The target was thioredoxin, with this sequence: MSIVTAMELTDFDADQLLLALPGTSLVIFTGAGCSACRVARRMLPGMQLPVERLCWIDAGNNGGLVERYEIFHLPSLFVVHNGAFYGELKSRLSEGELAHHVRLALMLEPDELP

The starting minibinder had this sequence: VSEEALERQNRVRREIFERNREFYRRNRRSNGFLRELAREYYERYRDDPELRELLEQLERAVERLA

A model of the two together, with the target as the first chain:
């Protein structure tokens, strides 16, 4: 029950996938030369988070998404649920803190995807 | 890879990204349009080594969304 699906998204498929997929997607921007990003890629898949999937976006190869999401630091994490945008998660990369912030984000007013 | 080549890749990528998003948002339909975009850009740039990775990424997205 705790195996979360991991997906890589790109400038060409992220909008359609995030708009169409049911449930909660944790969207994570990462990049080369980012040690915190390597930690995130190692740790997040094993966490028990209230999300249906992890959606990874390589900032180095996806400039459209980077610009649209206004990425200024890496890693950056966002919550999308049933095609709606619930904003950025500003959280330490611990299981309890991430799960808590995901639940809080889903209580707020959603927006359109960026 | 040269600065010129990278800038060119980014320009073409941005062009495809914006065309695809505008069409998808307006129509909310299957990704037949992305397939047509991929055909267009493949025909235009198929012999261009600087855009090979971009075209491969585009083809993978078409297959994924099919």
């Amino acid at each position: 029950m705790s195996i979360v699906t991991a997906m890589e998204l790109t400038d060409f498929d992220a909008d359609q996938l995030l708009l169409a997929l049911p449930g909660t997607s944790l969207v994570i921007f990462t990049g080369a030369g980012c040690s915190a990003c390597r930690v995130a890629r190692r740790m997040l898949p094993g966490m028990q988070l209230p999300v249906e999937r992890l959606c990874w976006i390589d900032a180095g190869n996806n400039g459209g998404l980077v610009e649209r999401y206004e990425i200024f630091h890496l890693p950056s994490l966002f919550v999308v649920h049933n095609g709606a945008f619930y904003g950025e998660l500003k959280s330490r990369l611990s299981e309890g803190e991430l799960a808590h912030h995901v639940r809080l984000a889903l209580m707020l007013e959603p927006d359109e995807l960026p | 890879v040269s600065e010129e080549a990278l800038e060119r890749q980014n320009r073409v990528r941005r062009e495809i990204f914006e065309r695809n998003r505008e069409f998808y948002r307006r129509n909310r339909r299957s990704n037949g349009f992305l397939r047509e975009l991929a055909r267009e850009y493949y025909e235009r740039y198929r012999d261009d080594p600087e855009l090979r990775e971009l075209l491969e990424q585009l083809e993978r997205a078409v297959e994924r969304l099919a």

Every structure and every change in binding described here was predicted, and none was measured.

The first mutant combined R13→K, Y24→R and L54→A, and with these in place it was predicted to outperform the starting design. In the binder's first helix, K13 kept the arginine's contact with target F12 and added a hydrogen bond to the backbone of target N61. R24 still lay against target Q16 but lost the tyrosine's contact with target L19. In the third helix, A54 only grazed target F12, where the leucine had packed. Binder E18 also came near the like charge of target E67. The new hydrogen bond may have helped, but no single mutation could be credited. This mutant became the parent sequence.

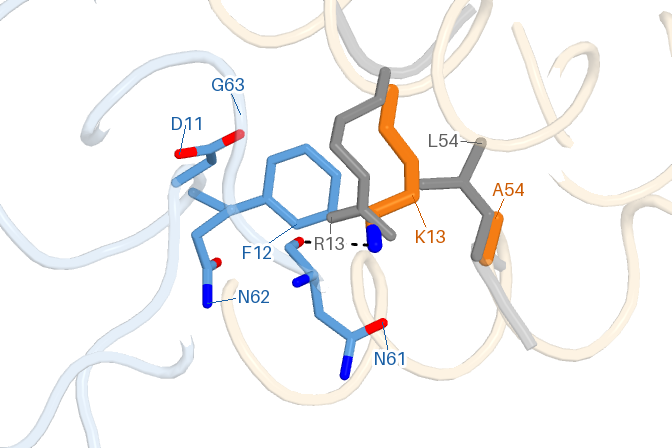
R13→K and L54→A near target D11, F12 and N61, with old side chains in gray, new ones in orange and target residues in blue. Each close-up shows one of several predicted models, with close polar atoms joined by dashes; the discussion ignores those that don't recur across predictions.

Next came L34→Y in the second helix, which the model estimated to weaken binding. The leucine had only brushed target F12, whereas the tyrosine packed against it and hydrogen-bonded to its backbone. Binder N20 gained a hydrogen bond to target Q16, and binder E18 moved clear of target E67. However, binder R24 left target Q16 for L19 and approached the positive charge of target R68. That rearrangement may have outweighed the gains, and L34 stayed.

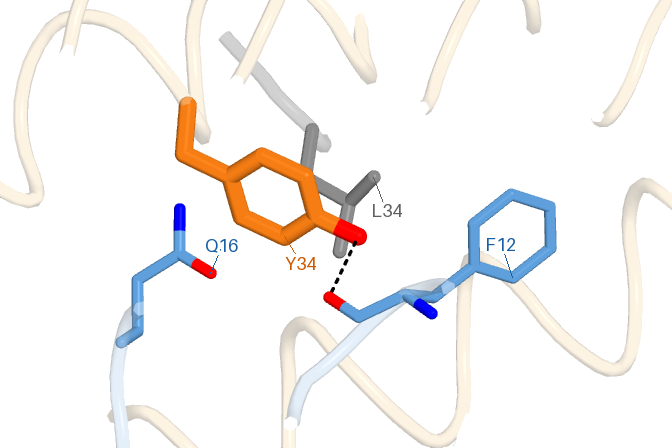
L34→Y beside target F12 and Q16.

Together, R24→T, L58→M and L65→Y made the design a far worse binder in the prediction. In the parent sequence, R24 rested on target Q16, L58 on target F12, and L65 on target D13, Q16 and L17. The mutant could not be placed reliably on the target, so there were no new contacts to read. Any of the three changes could have spoiled the fit, and none was kept.

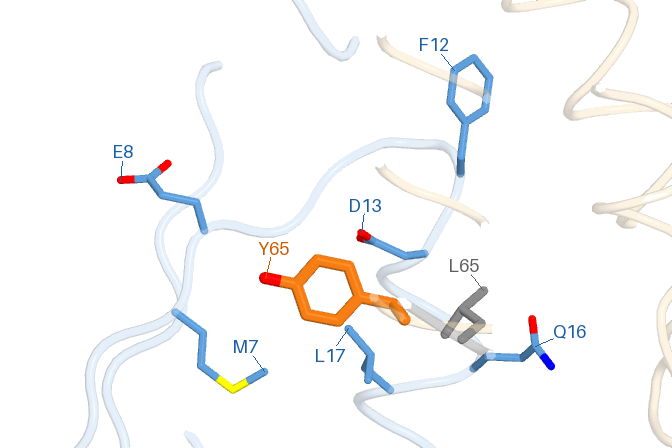
L65→Y overlaid on the parent's pose, near target F12, D13, Q16 and L17.

As for L65→H on its own, the computed effect on binding was severely detrimental. This leucine, at the end of the binder's third helix, had covered target D13, Q16 and L17, and with histidine no dependable binding mode emerged. The patch probably suits an aliphatic side chain better than a flat, more polar ring, which would also fit the previous mutant with its tyrosine. The leucine was retained.

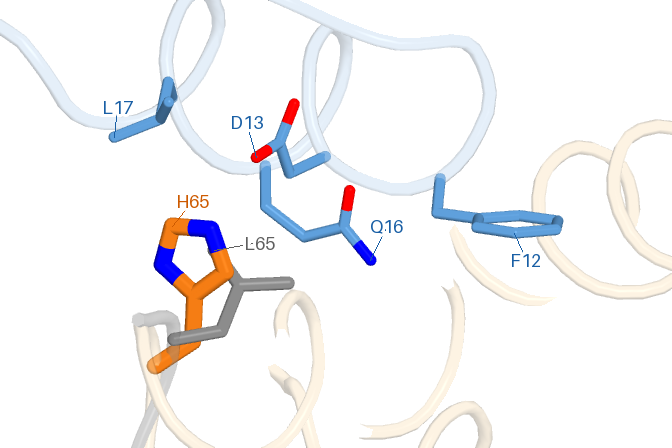
L65→H beside target F12, D13, Q16 and L17.

In the model, R28→P appeared to leave the binder much better at binding thioredoxin. Position 28 lies in the loop after the first helix, and neither arginine nor proline made a lasting contact with the target, so the contacts did not explain the gain. Proline restricts the backbone and may have helped hold the helices in a suitable arrangement. The mutation was carried into the parent sequence.

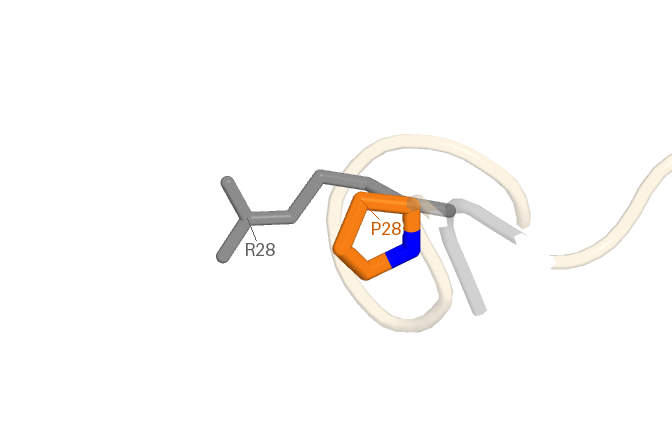
R28→P in the binder, with no target residue close enough to be drawn.

With I16→L in the first helix, the mutant was predicted to fall far behind the parent sequence. The isoleucine had packed against target F12, while the leucine mutant had no well-defined position on the target. The two side chains have the same size and similar hydrophobicity, so the likely issue was shape: branching at the beta carbon may fit better beside this ring. I16 stayed.

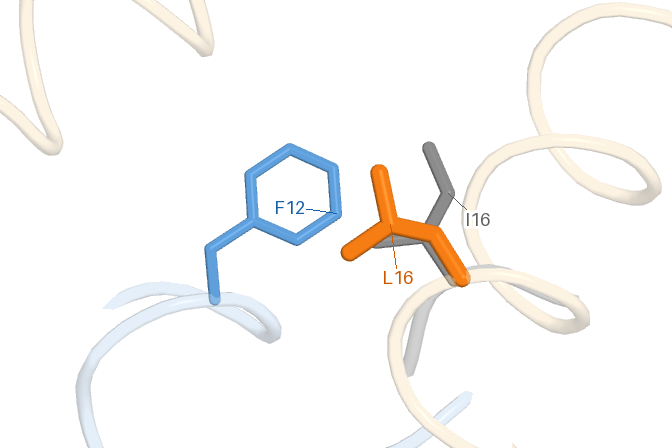
I16→L overlaid on the parent's pose, next to target F12.

For R14→E, F17→L and Q57→T, the model estimated a sharp drop in binding. Binder R14 had formed a salt bridge with target E67, binder F17 had lain across target D11, G64, L65 and R68, and binder Q57 had touched target F12. The mutant gave no trustworthy complex. A glutamate could repel target E67, and leucine lacks the broad face that lets phenylalanine lie over a glycine, but these effects could not be separated. All three mutations were dropped.

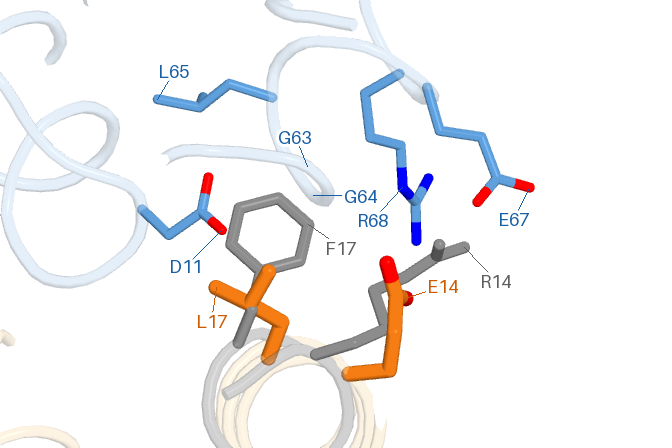
F17→L and R14→E overlaid on the parent's pose, near target D11, G64, L65, E67 and R68.

The single mutation N10→A made predicted binding much worse. This asparagine in the first helix had no persistent contact with the target, yet without it the binder could not be positioned with any certainty. The contacts offered no explanation, although a role within the binder's own structure is possible. The parent sequence kept N10.

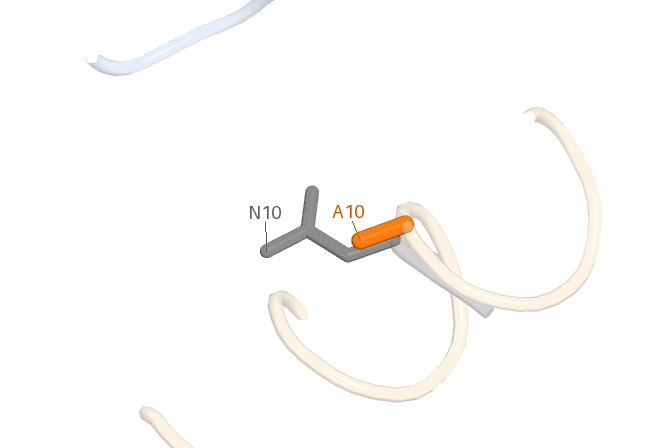
N10→A overlaid on the parent's pose, with no target residue near enough to show.

As far as computed binding went, the combination of E18→D, R24→Y and N31→H was about neutral. Binder position 18 had no stable contact with either acid, and H31 lost the loop asparagine's faint touch on target Q16. Y24 still packed against Q16 but gave up a salt bridge that the arginine had by now formed with target D15. Meanwhile binder R25 paired with target E112, perhaps compensating. The parent sequence was left as it was.

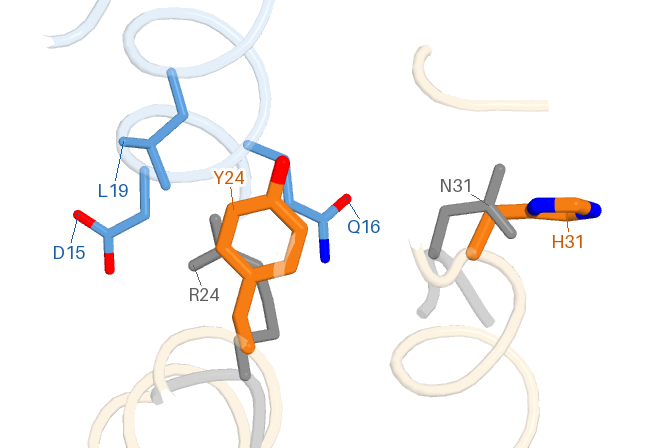
R24→Y and N31→H near target D15, Q16 and L19.

A61→H, in the third helix, appeared in the model to leave the binder far poorer at binding. The alanine's methyl group had sat directly against target F12, and the histidine mutant found no convincing seat on the target. There was probably too little room for an imidazole ring where the helix passes so close to the phenylalanine. The alanine was kept.

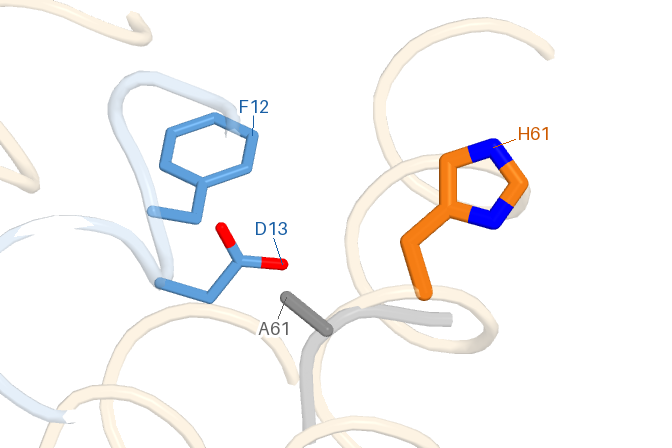
A61→H overlaid on the parent's pose, beside target F12 and D13.

With R21→D in the first helix, the mutant was expected to roughly match the parent sequence. The arginine had made a salt bridge with target D15 and a hydrogen bond to the backbone of target P114, while lying against the like-charged target R68. Aspartate reversed the arrangement, pairing with R68 and sitting near the like charge of D15, and it lost the backbone bond. Binder A61 also picked up a contact with target D13. Between two opposite charges, either sign seemed to buy one attraction at the price of one repulsion. R21 remained.

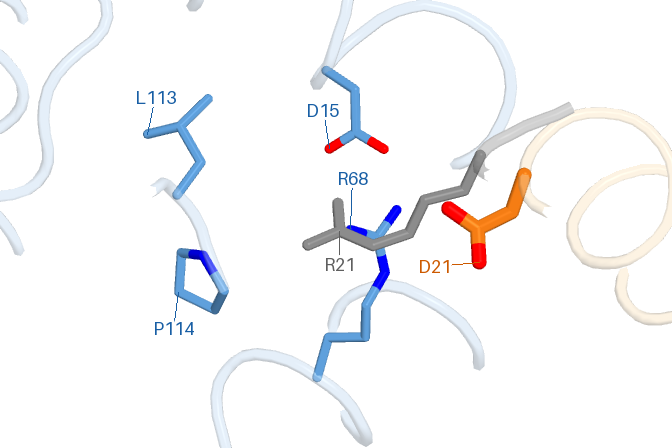
R21→D among target D15, R68, L113 and P114.

The next mutant carried K13→R, R46→K and A54→L, and the model estimated that binding was greatly diminished. Positions 13 and 54 thus returned to their starting residues. R13 packed against target D11 and F12 but lost the hydrogen bond to the backbone of target N61, and L54 again pressed on F12. Loop position 46 had no steady target contact either way. The extra packing brought no net benefit, which suggested that the lysine's hydrogen bond, the small residue at 54, or both had mattered. The mutant was set aside.

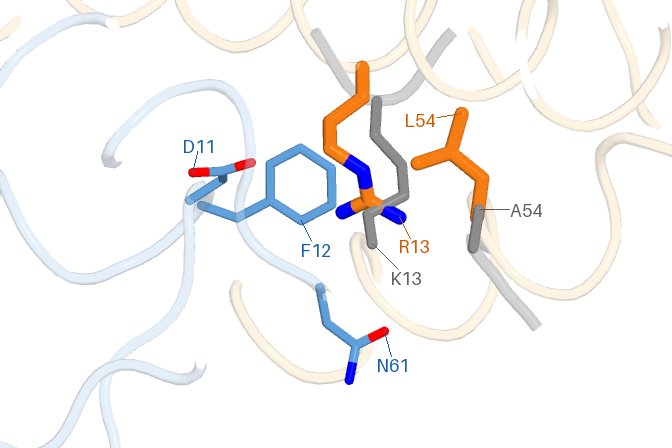
K13→R and A54→L near target D11, F12 and N61.

L58→F, in the third helix, made the design bind far worse in the calculation. The leucine had been one of the side chains surrounding target F12, and with phenylalanine the complex was no longer reliably defined. Two aromatic rings can pack well together, but here the larger, stiffer side chain probably crowded the space that the target's ring needed. L58 was retained.

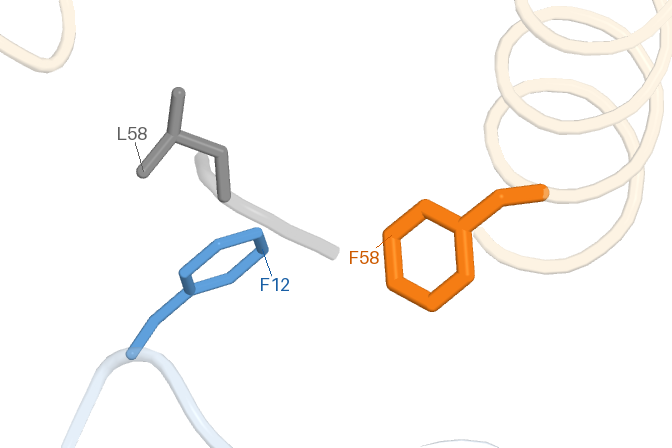
L58→F overlaid on the parent's pose, next to target F12.

At the neighbouring position, Q57→E was beneficial for predicted binding. Glutamate packed against target F12 as glutamine had, and the new contacts appeared in the first helix, where binder R14 now lay against target G63 and hydrogen-bonded to its backbone. The mutation adds a charge while preserving length and shape, so it may have acted indirectly by settling nearby side chains. E57 joined the parent sequence.

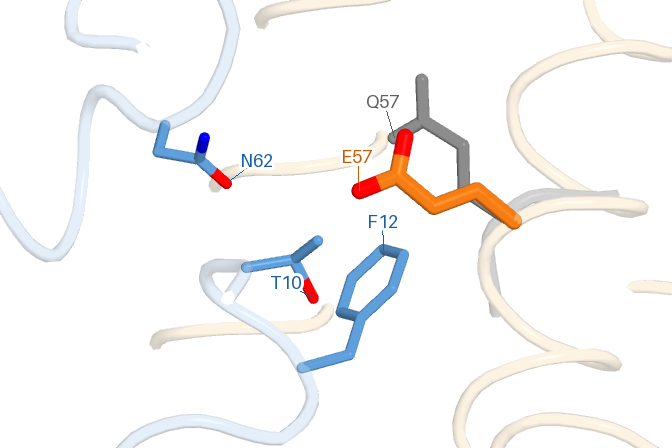
Q57→E near target T10, F12 and N62.

In the model, E50→D seemed to leave the binder about as good as before. Neither acid, early in the third helix, made a sustained contact with the target. Shortening the side chain by one methylene while keeping its charge presumably changed little at the interface, and the mutant did not replace the parent sequence.

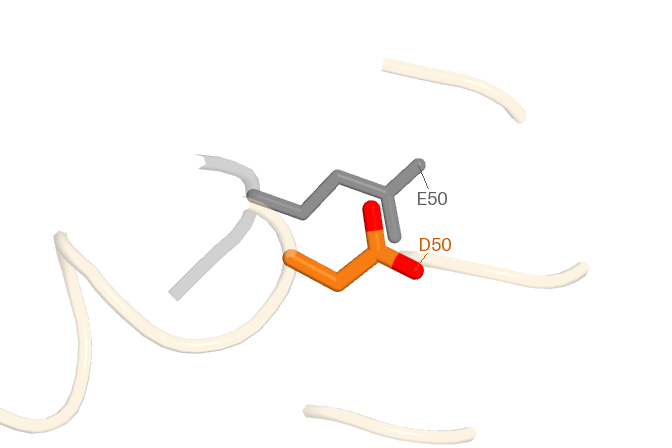
E50→D in the binder, with no target residue close enough to be drawn.

With L58→A, the parent sequence was predicted to remain much the better binder. Alanine removed most of the side chain that had packed against target F12, and the mutant's placement on the target became uncertain. Taken with the phenylalanine result, this suggested a narrow size requirement, with alanine leaving a cavity where an aromatic ring had been too bulky. The leucine again stayed.

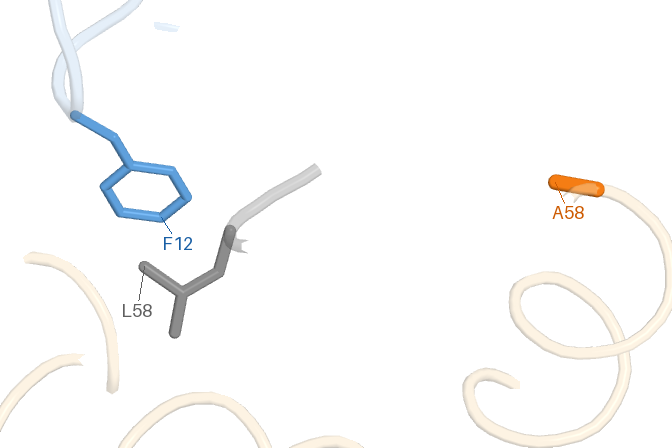
L58→A overlaid on the parent's pose, next to target F12.

For R39→E, R46→K and E50→D together, the model estimated essentially no change in binding. These positions lie in the second helix, the following loop and the third helix, and none engaged the target consistently before or after. Binder R24 regained its packing against target Q16, without evident benefit. Even a charge reversal seemed to be tolerated at position 39, but the set was not adopted.

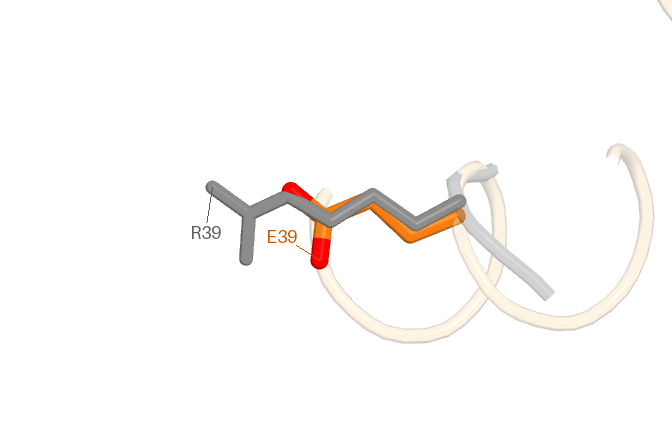
R39→E in the binder, with no target residue near enough to show.

Combining Q9→K with R46→K and E50→D made the design a better binder in the prediction. None of the three held a contact with the target, but binder E57 gained a hydrogen bond to target N61, and binder R24 packed against target Q16. The other two mutations had just appeared in a neutral mutant, which pointed to K9 in the first helix, although it was never tried alone and any effect was presumably indirect. All three were kept.

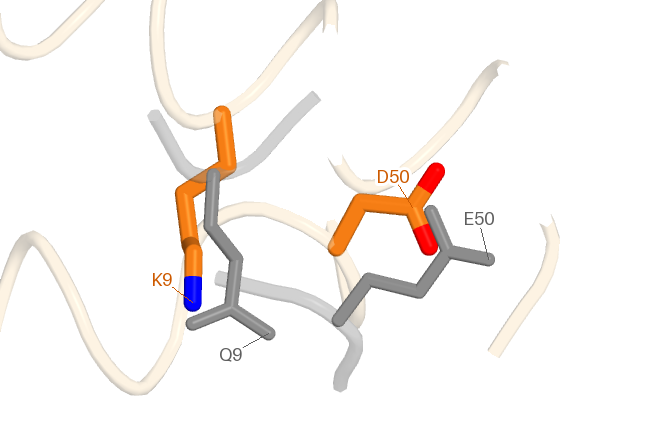
Q9→K and E50→D in the binder, with no target residue close enough to be drawn.

That mutant was the best design of the run, with a confidently modelled interface and far better predicted binding than the start. It carried Q9→K, R13→K, Y24→R, R28→P, R46→K, E50→D, L54→A and Q57→E.

Its sequence was: VSEEALERKNRVKREIFERNREFRRRNPRSNGFLRELAREYYERYKDDPDLREALEELERAVERLA

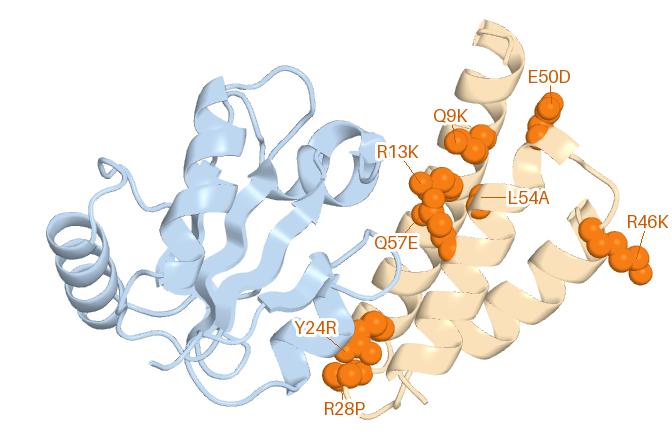
The whole final complex, with the target in pale blue, the binder in pale orange and the side chains that differ from the start as orange spheres.

What the predictions favored above all was a closely fitted pocket for target F12, lined by binder K13, I16, L34, E57, L58 and A61. The preferred side chains were a beta-branched isoleucine at 16, medium-sized leucines at 34 and 58, and a small alanine at 61. At the rim, lysine at 13, in company with alanine at 54, and glutamate at 57 were favored, and both K13 and E57 ended up hydrogen-bonded to target N61.

On one side of the pocket, the modelled interface used an aromatic residue at binder 17 over target D11, G64, L65 and R68, and an arginine at 14 to reach target G63 and E67, though neither was varied alone. On the other, it favored an aliphatic residue at binder 65 against target D13, Q16 and L17, beside the untested binder R64, which paired with D13. Binder position 21 accepted either charge, and 24 seemed to accept arginine or tyrosine. Away from the contacts, proline at 28 and asparagine at 10 both mattered greatly, and lysine at 9 probably helped.

The changes to avoid, by these predictions, were rings at binder positions 34, 58, 61 and 65, a shortened side chain at 58, and altered branching at 16. Around target F12, the shape of the fit appeared to count for more than added contact.